The target was a DUF4426 domain-containing protein from Sphingobacterium, possibly a single domain of the full protein. Its binding site lay mainly along β-strands and adjoining loops, which presented hydrophobic side chains among polar and charged ones.

Target sequence: MLFLGGGFVKAQSADSLLVVDDIQFDVKEFHVDEPKHELVINLFAISYSKNPREYKMNTFSTQVLDQKKQSHFFSTIQMGNVLVKFEDKQNYLHYLLEEDKPVDIQVVIKDWKKTDKPVMIKLVFESSTEEGEFLEVPISLKK

Starting minibinder, 68 residues: MNLKELQEAFDDIAEKTGKKIYYLYLDREKEGDKPIFKLLVEIDGDIVEVRVWEEDDEEKLMEKLGLN

Here is the predicted structure of the unmutated complex.
């Protein structure tokens, strides 16, 4: 459950970790690749589930919000060696997460205007305990 | 093979061949009661569409990808 009132874990301590459905998400960095005019967001996902569990990302619902509150679709999402391109029209990315094994996620958005600033990435994936339920994980993008 | 075996197979194939291999999922499908993975696989930029059945192993996958 996300709290709307703020006061969430913003400390530099262990409680700054973002864990949803036993998966820790962490934005490593993001930048604009200026020669290519692309926003690149690099993240980790780490499962703490004792058994391997399937991560089923809803790709089109996973979006980046900019400072003007405009939402952007991905151009590519790569998770480990799995790559989904927007033009492939794949609603889902499937990946099996194993306990304590970090997996890189890279989101790329083409044609990113240099004057725009990403402020949040919303990750959307299917709950491991409630089939057909999707969890939303908003992650603030700060310098 | 299952999803775990598929992920491990692609890692192993990429290592053995030295090629850049990405799997582009189209989605999971079923033919009758048999689950399959329908994949677009990119090998050094070339795209191959394959279907991977539960009974397929890594050797069969390499065969379907044209890598052996």
């Amino acid at each position: 459950m996300l709290f709307l009132g703020g006061g969430f874990v913003k400390a530099q301590s262990a409680d700054s970790l973002l864990v949803v459905d036993d998966i820790q998400f962490d934005v490593k960095e993001f930048h604009v690749d200026e020669p290519k005019h692309e926003l690149v967001i690099n993240l980790f996902a780490i499962s703490y589930s004792k058994n391997p569990r399937e991560y089923k990302m809803n790709t089109f619902s996973t979006q980046v919000l900019d400072q003007k509150k405009q939402s952007h679709f991905f151009s590519t999402i790569q998770m480990g060696n799995v790559l989904v391109k927007f033009e492939d029209k794949q609603n889902y990315l499937h990946y099996l997460l194993e306990e304590d094994k970090p997996v890189d996620i890279q989101v790329v958005i083409k044609d990113w205007k240099k004057t725009d600033k990403p402020v949040m990435i919303k990750l959307v994936f299917e709950s491991s305990t409630e089939e057909g339920e999707f969890l939303e994980v908003p992650i603030s993008l700060k310098k | 093979m299952n999803l775990k075996e598929l992920q491990e197979a692609f890692d192993d194939i990429a290592e053995k061949t030295g090629k850049k291999i990405y799997y582009l999922y189209l989605d999971r499908e079923k033919e009758g009661d048999k689950p399959i993975f329908k994949l677009l696989v990119e090998i050094d930029g070339d795209i191959v569409e394959v279907r991977v059945w539960e009974e397929d192993d890594e050797e069969k996958l390499m065969e379907k990808l044209g890598l052996n």

All structures and effects reported here were computed, and none was measured. In the starting model, the binder's first strand paired with the target backbone at N81 and L83, while its first helix lay against target Y95 and L96. Each trial was built on and compared with the baseline, the best design up to that point.

## Trial 1: L24F

L24F, in the binder's first strand, was predicted to be strongly deleterious. The leucine had rested against target L83, whereas the variant could not be placed reliably on the target. The aromatic ring may have been too bulky for this space.

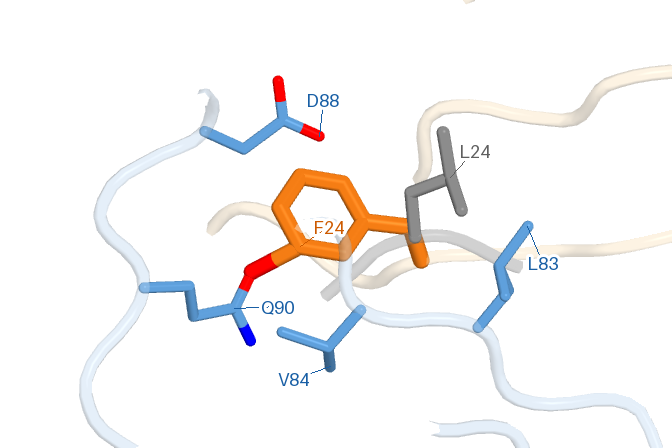
L24F near target L83, V84, D88 and Q90, with the old side chain in gray, the new one in orange and target residues in blue. The close-ups each come from a single predicted structure, whose polar contacts are dashed; the text counts only contacts that most of the models share.

## Trial 2: K4R and E42W

Combining K4R in the first helix with E42W in the second strand gave a poorer predicted binder. Binder K4 had touched target L96, and E42 had formed a salt bridge with target K85. The new binding mode was uncertain, and the effects of the two mutations could not be separated.

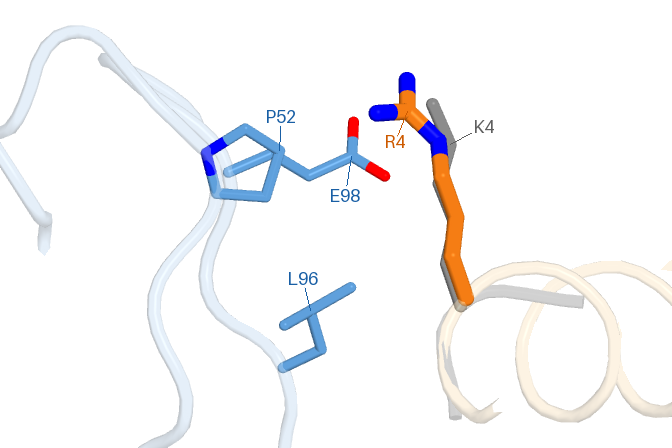
K4R beside target P52, L96 and E98.

## Trial 3: E42N

With E42N alone, predicted binding was weaker. Asparagine is polar but uncharged and cannot replace glutamate's salt bridge to target K85. No dependable complex emerged, so the value of that charge remained an inference.

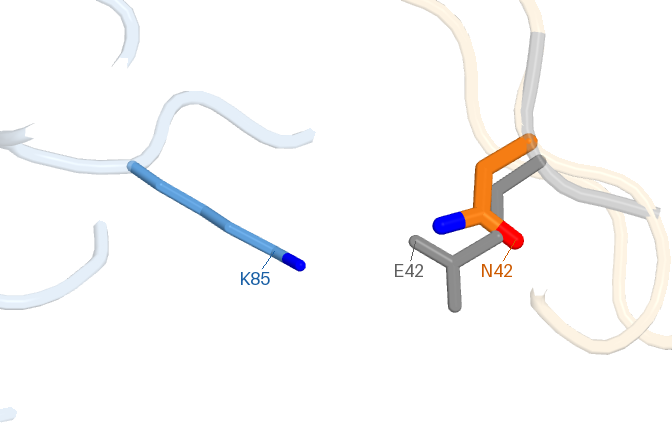
E42N shown with target K85.

## Trial 4: Y25A

Y25A, in the first strand, was predicted to diminish binding sharply. The tyrosine had packed against target H94 and hydrogen-bonded to its backbone. Alanine lacks both ring and hydroxyl, and the variant had no reliable placement, suggesting that this baseline depended on those contacts.

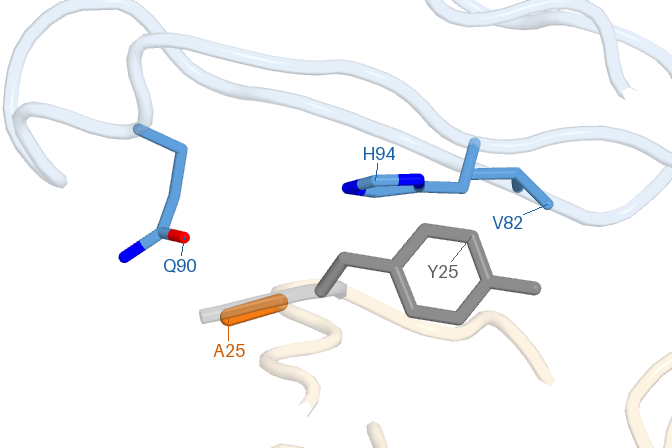
Y25A near target V82, Q90 and H94.

## Trial 5: Y25G

Y25G underperformed by a wide margin in silico. Glycine removed the side chain that had reached target H94, and the modelled complex became uncertain. Its flexibility may also have loosened the strand.

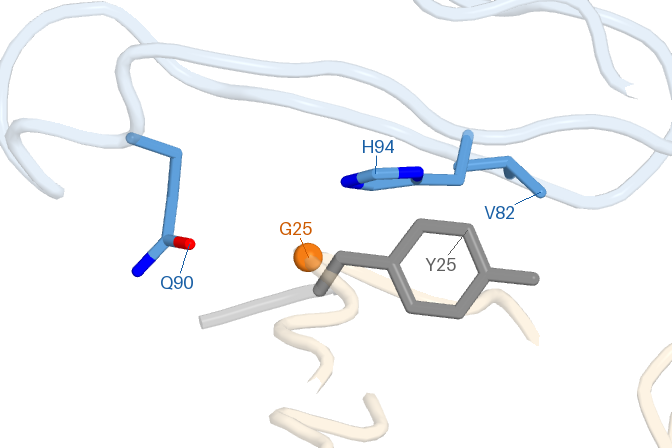
Y25G alongside target V82, Q90 and H94.

## Trial 6: I47R

I47R, in the third strand, was predicted to boost binding greatly and entered the baseline. Isoleucine had made no consistent target contact, whereas the longer, positively charged arginine formed a salt bridge with target D88. This apparently outweighed the nearby like charge of target K85. Elsewhere, binder Y22 gained contact with target N81, while binder L3 and L24 lost their packing on target Y95 and L83, and binder L26 lost its backbone hydrogen bond to target Q90.

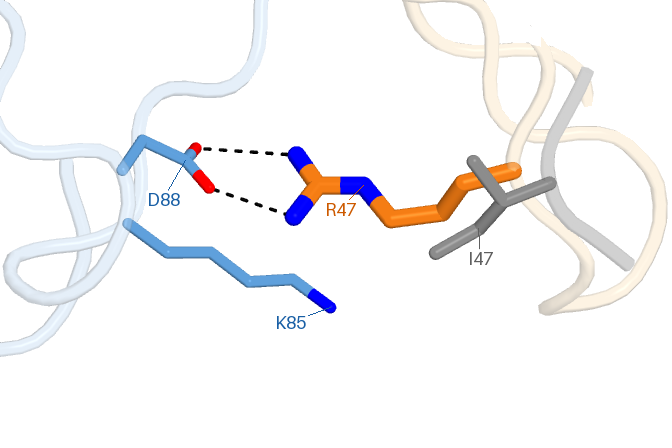
I47R with target K85 and D88.

## Trial 7: I21D

The first-strand mutation I21D produced a much poorer predicted binder. The isoleucine had only grazed target N81, so direct contacts did not explain the result or the variant's uncertain placement. Aspartate, which is charged and a poor strand former, may have disturbed the binder's own structure.

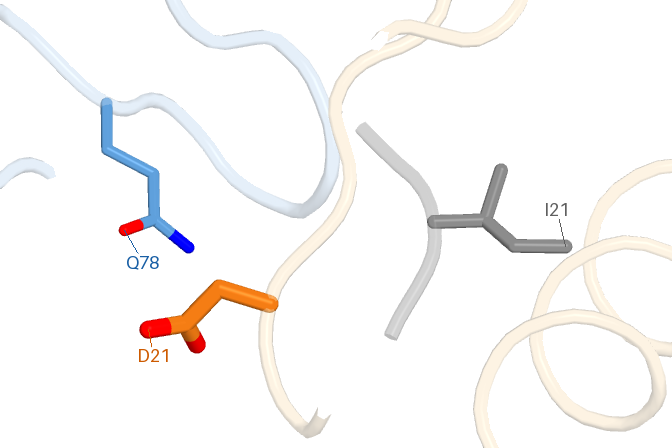
I21D near target Q78, with the variant superimposed on the earlier design's pose.

## Trial 8: Q7M

Predicted binding was far weaker with Q7M in the first helix. Methionine preserved the packing against target Y95 and L96 but lost glutamine's hydrogen bond to the L96 backbone. Hydrophobic contact alone appeared to be a poor substitute for the amide.

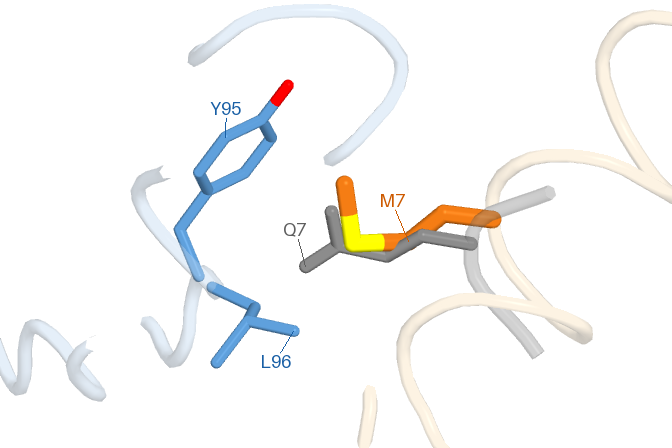
Q7M beside target Y95 and L96.

## Trial 9: Y22F and Y23I

Together, Y22F and Y23I in the first strand outperformed the baseline in silico, and both were carried forward. F22 still lay against target Q78 and L83. I23 retained the packing on target V82 and the backbone hydrogen bonds to N81 and L83, although neither new side chain packed against N81.

Binder K4, L24 and Y25 gained packing on target E98, L83 and Q90, respectively, while L24 and L26 lost theirs on Q90 and Y25 stopped packing against target H94. Isoleucine's preference for strands may have helped, but neither mutation was tested alone.

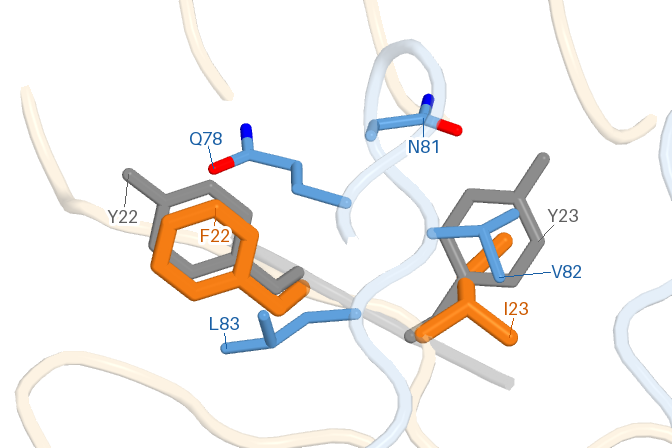
Y22F and Y23I with target Q78, N81, V82 and L83.

## Trial 10: Q7I

Q7I was predicted to be deleterious. The isoleucine still touched target Y95, and its backbone formed a hydrogen bond with target N81, but both the packing and the hydrogen bond to target L96 disappeared. As with methionine, the missing amide was a plausible cause.

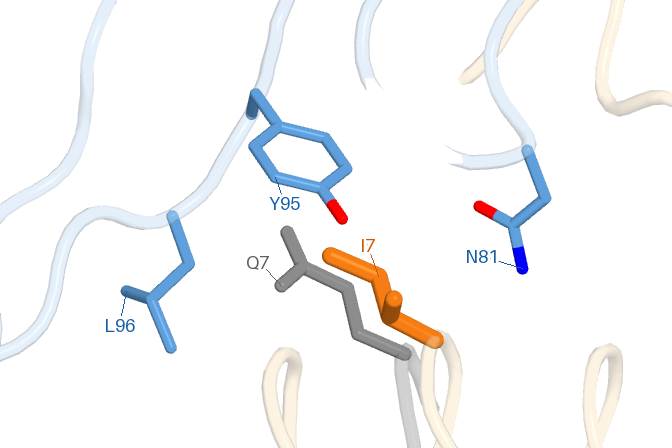
Q7I near target N81, Y95 and L96.

## Trial 11: I21H

I21H severely underperformed in silico. The isoleucine's marginal contact with target N81 again offered little explanation, and the variant could not be positioned with confidence. Taken with I21D, this suggested that a hydrophobic, strand-favoring residue here supported the binder's fold.

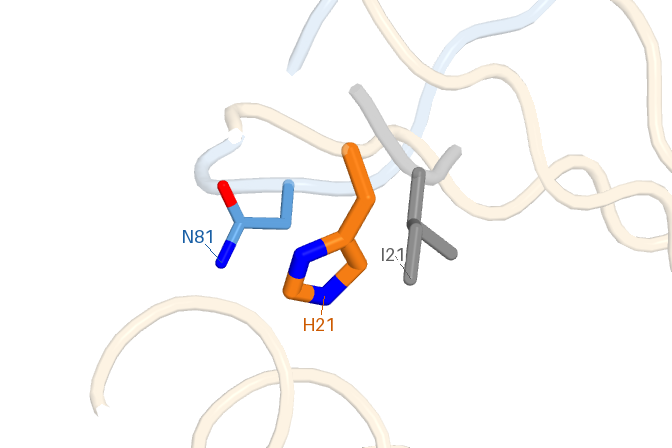
I21H shown with target N81.

## Trial 12: R47M

R47M weakened predicted binding. Methionine is long but neutral, and it gave up the salt bridge to target D88 without settling on another partner. A new hydrogen bond from the backbone of binder L24 to target Q90 apparently did not compensate.

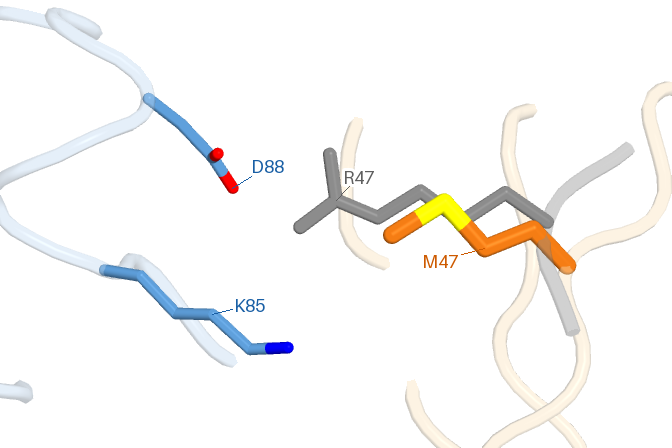
R47M near target K85 and D88.

## Trial 13: F22V

F22V was predicted to be highly deleterious. The phenylalanine had covered target Q78 and L83, and no reliable binding mode was found without it. Valine was probably too short to span that surface.

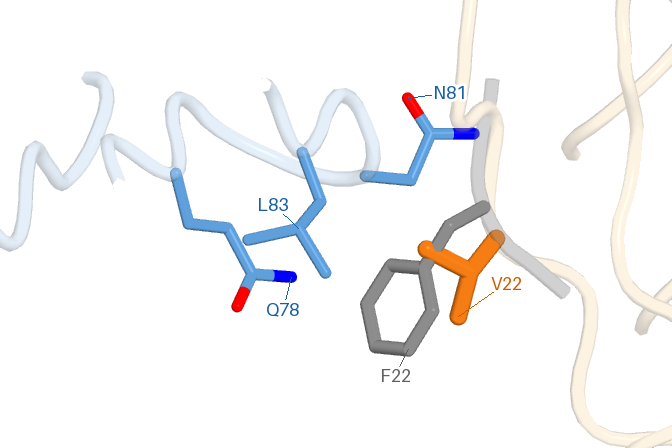
F22V alongside target Q78, N81 and L83.

## Trial 14: L24F

On the updated baseline, L24F gave a far poorer predicted binder. Replacing the leucine that sat against target L83 once more left the complex uncertain. The same result in two backgrounds was consistent with limited room for a ring.

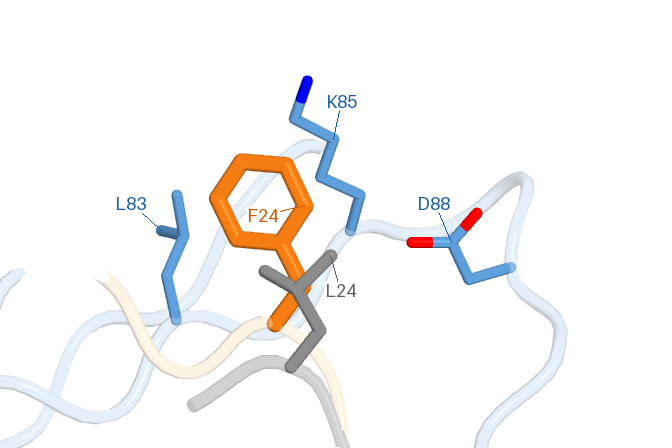
L24F with target L83, K85 and D88.

## Trial 15: R47I

The reversion R47I was predicted to diminish binding. Like methionine, isoleucine lost the salt bridge to target D88 and made no lasting contact, while the backbone of binder L24 gained a hydrogen bond to target Q90. Both neutral replacements pointed to arginine's charge as the useful feature.

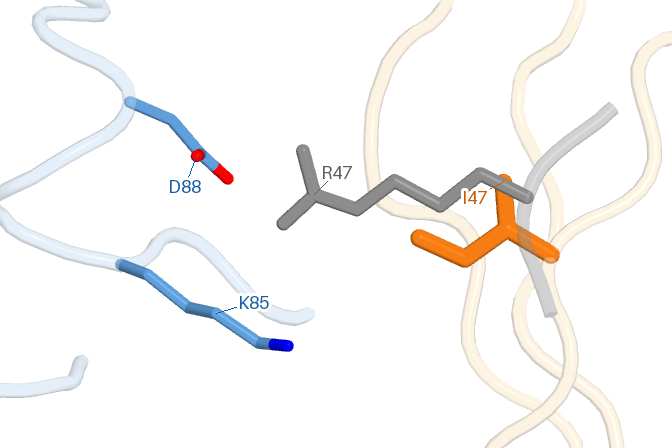
R47I beside target K85 and D88.

## Trial 16: Q7S and E8I

Predicted binding was much weaker when Q7S and E8I were combined in the first helix. Neither new residue engaged the target consistently. Binder E8's like-charge pairing with target E98 was removed, but so were Q7's contacts with target Y95 and L96. Binder K4 also lost a salt bridge to E98 and binder D11 its hydrogen bond to target N81, although F22 gained packing on N81. Serine's short reach may have contributed, but its effect was not isolated.

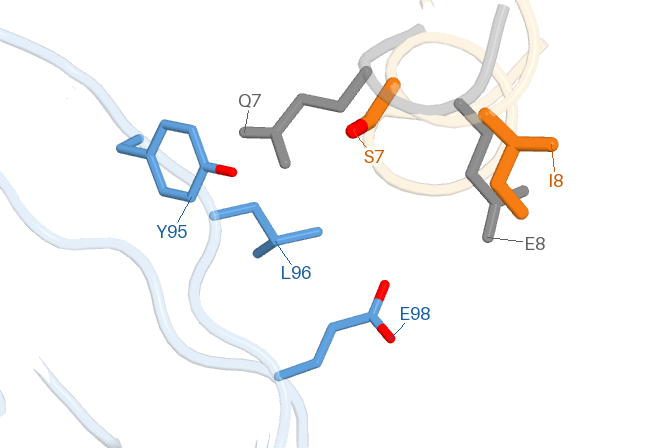
Q7S and E8I near target Y95, L96 and E98.

## Trial 17: F22I

F22I greatly underperformed the baseline in silico. Without the ring that had lain against target Q78 and L83, the binder's placement was unreliable. Since valine had fared similarly, this position appeared to need a broad aromatic face as well as hydrophobicity.

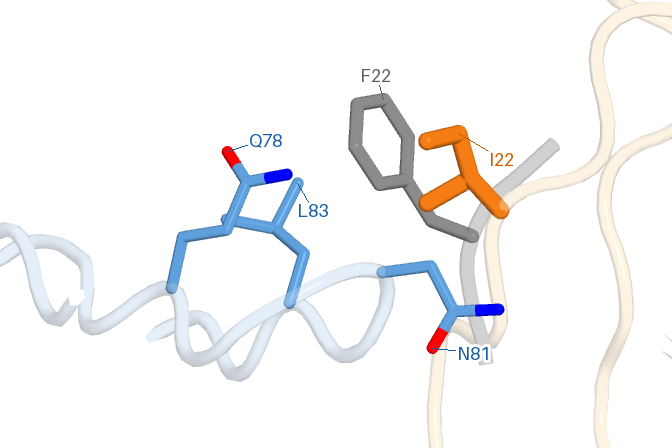
F22I with target Q78, N81 and L83.

## Trial 18: L24I

L24I yielded a poorer predicted binder. Both isomers packed against target L83, so the contacts did not account for the difference. Branching closer to the backbone may have made the fit less snug.

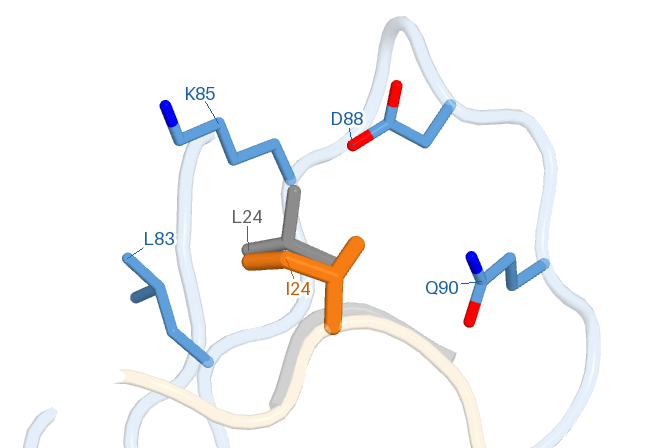
L24I near target L83, K85, D88 and Q90.

## Trial 19: Y25A

Applied to the current baseline, Y25A was predicted to be strongly beneficial and was retained. Alanine preserved the packing against target Q90, by then the tyrosine's only partner. In trial 4, where the same mutation had been predicted to be strongly deleterious, the tyrosine had instead engaged target H94. After I47R, Y22F and Y23I, its ring may have become dispensable bulk. The contacts did not explain the size of the gain, which came despite binder K4 losing its packing on target E98.

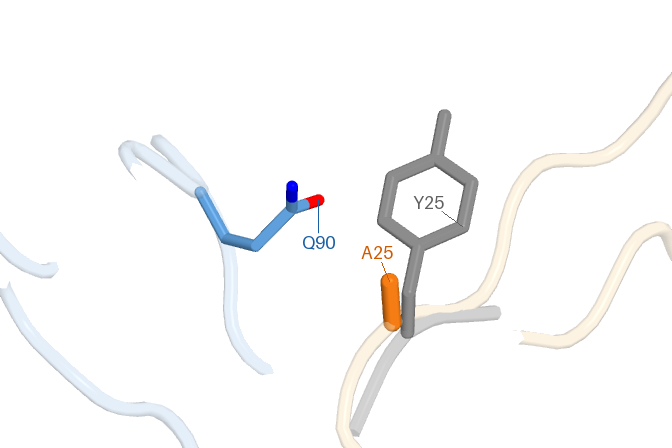
Y25A shown with target Q90.

## Final design and interface preferences

The best design carried Y22F, Y23I, Y25A and I47R. It was a far better predicted binder than the start, and its interface was modelled with confidence.

Final sequence: MNLKELQEAFDDIAEKTGKKIFILALDREKEGDKPIFKLLVEIDGDRVEVRVWEEDDEEKLMEKLGLN

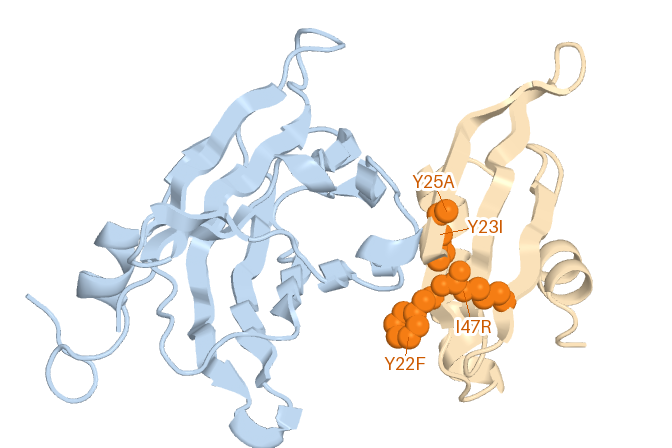
The final complex, with the target in pale blue, the binder in pale orange and side chains that differ from the start as orange spheres.

The predictions favored a binder strand paired through position 23 with the backbone of target N81 and L83. Along it, they favored an aromatic residue at 22 and leucine at 24 against target L83, with isoleucine at 23, tested only alongside F22, against target V82. Alanine at 25 was preferred only in the later background, where it lay against target Q90 and binder L26 met target H94.

Around this strand, the predictions favored glutamine at 7 for its hydrogen bond to the target L96 backbone, glutamate at 42 opposite target K85, and arginine at 47 opposite target D88. Binder D11 and R28 also engaged target N81 and E54 but were never varied. The changes to avoid, on these predictions, were hydrophobic replacements at 7, aspartate or histidine at 21, β-branched residues at 22, phenylalanine or isoleucine at 24, loss of charge at 42 or 47, and removal of the Y25 ring while it still engaged target H94.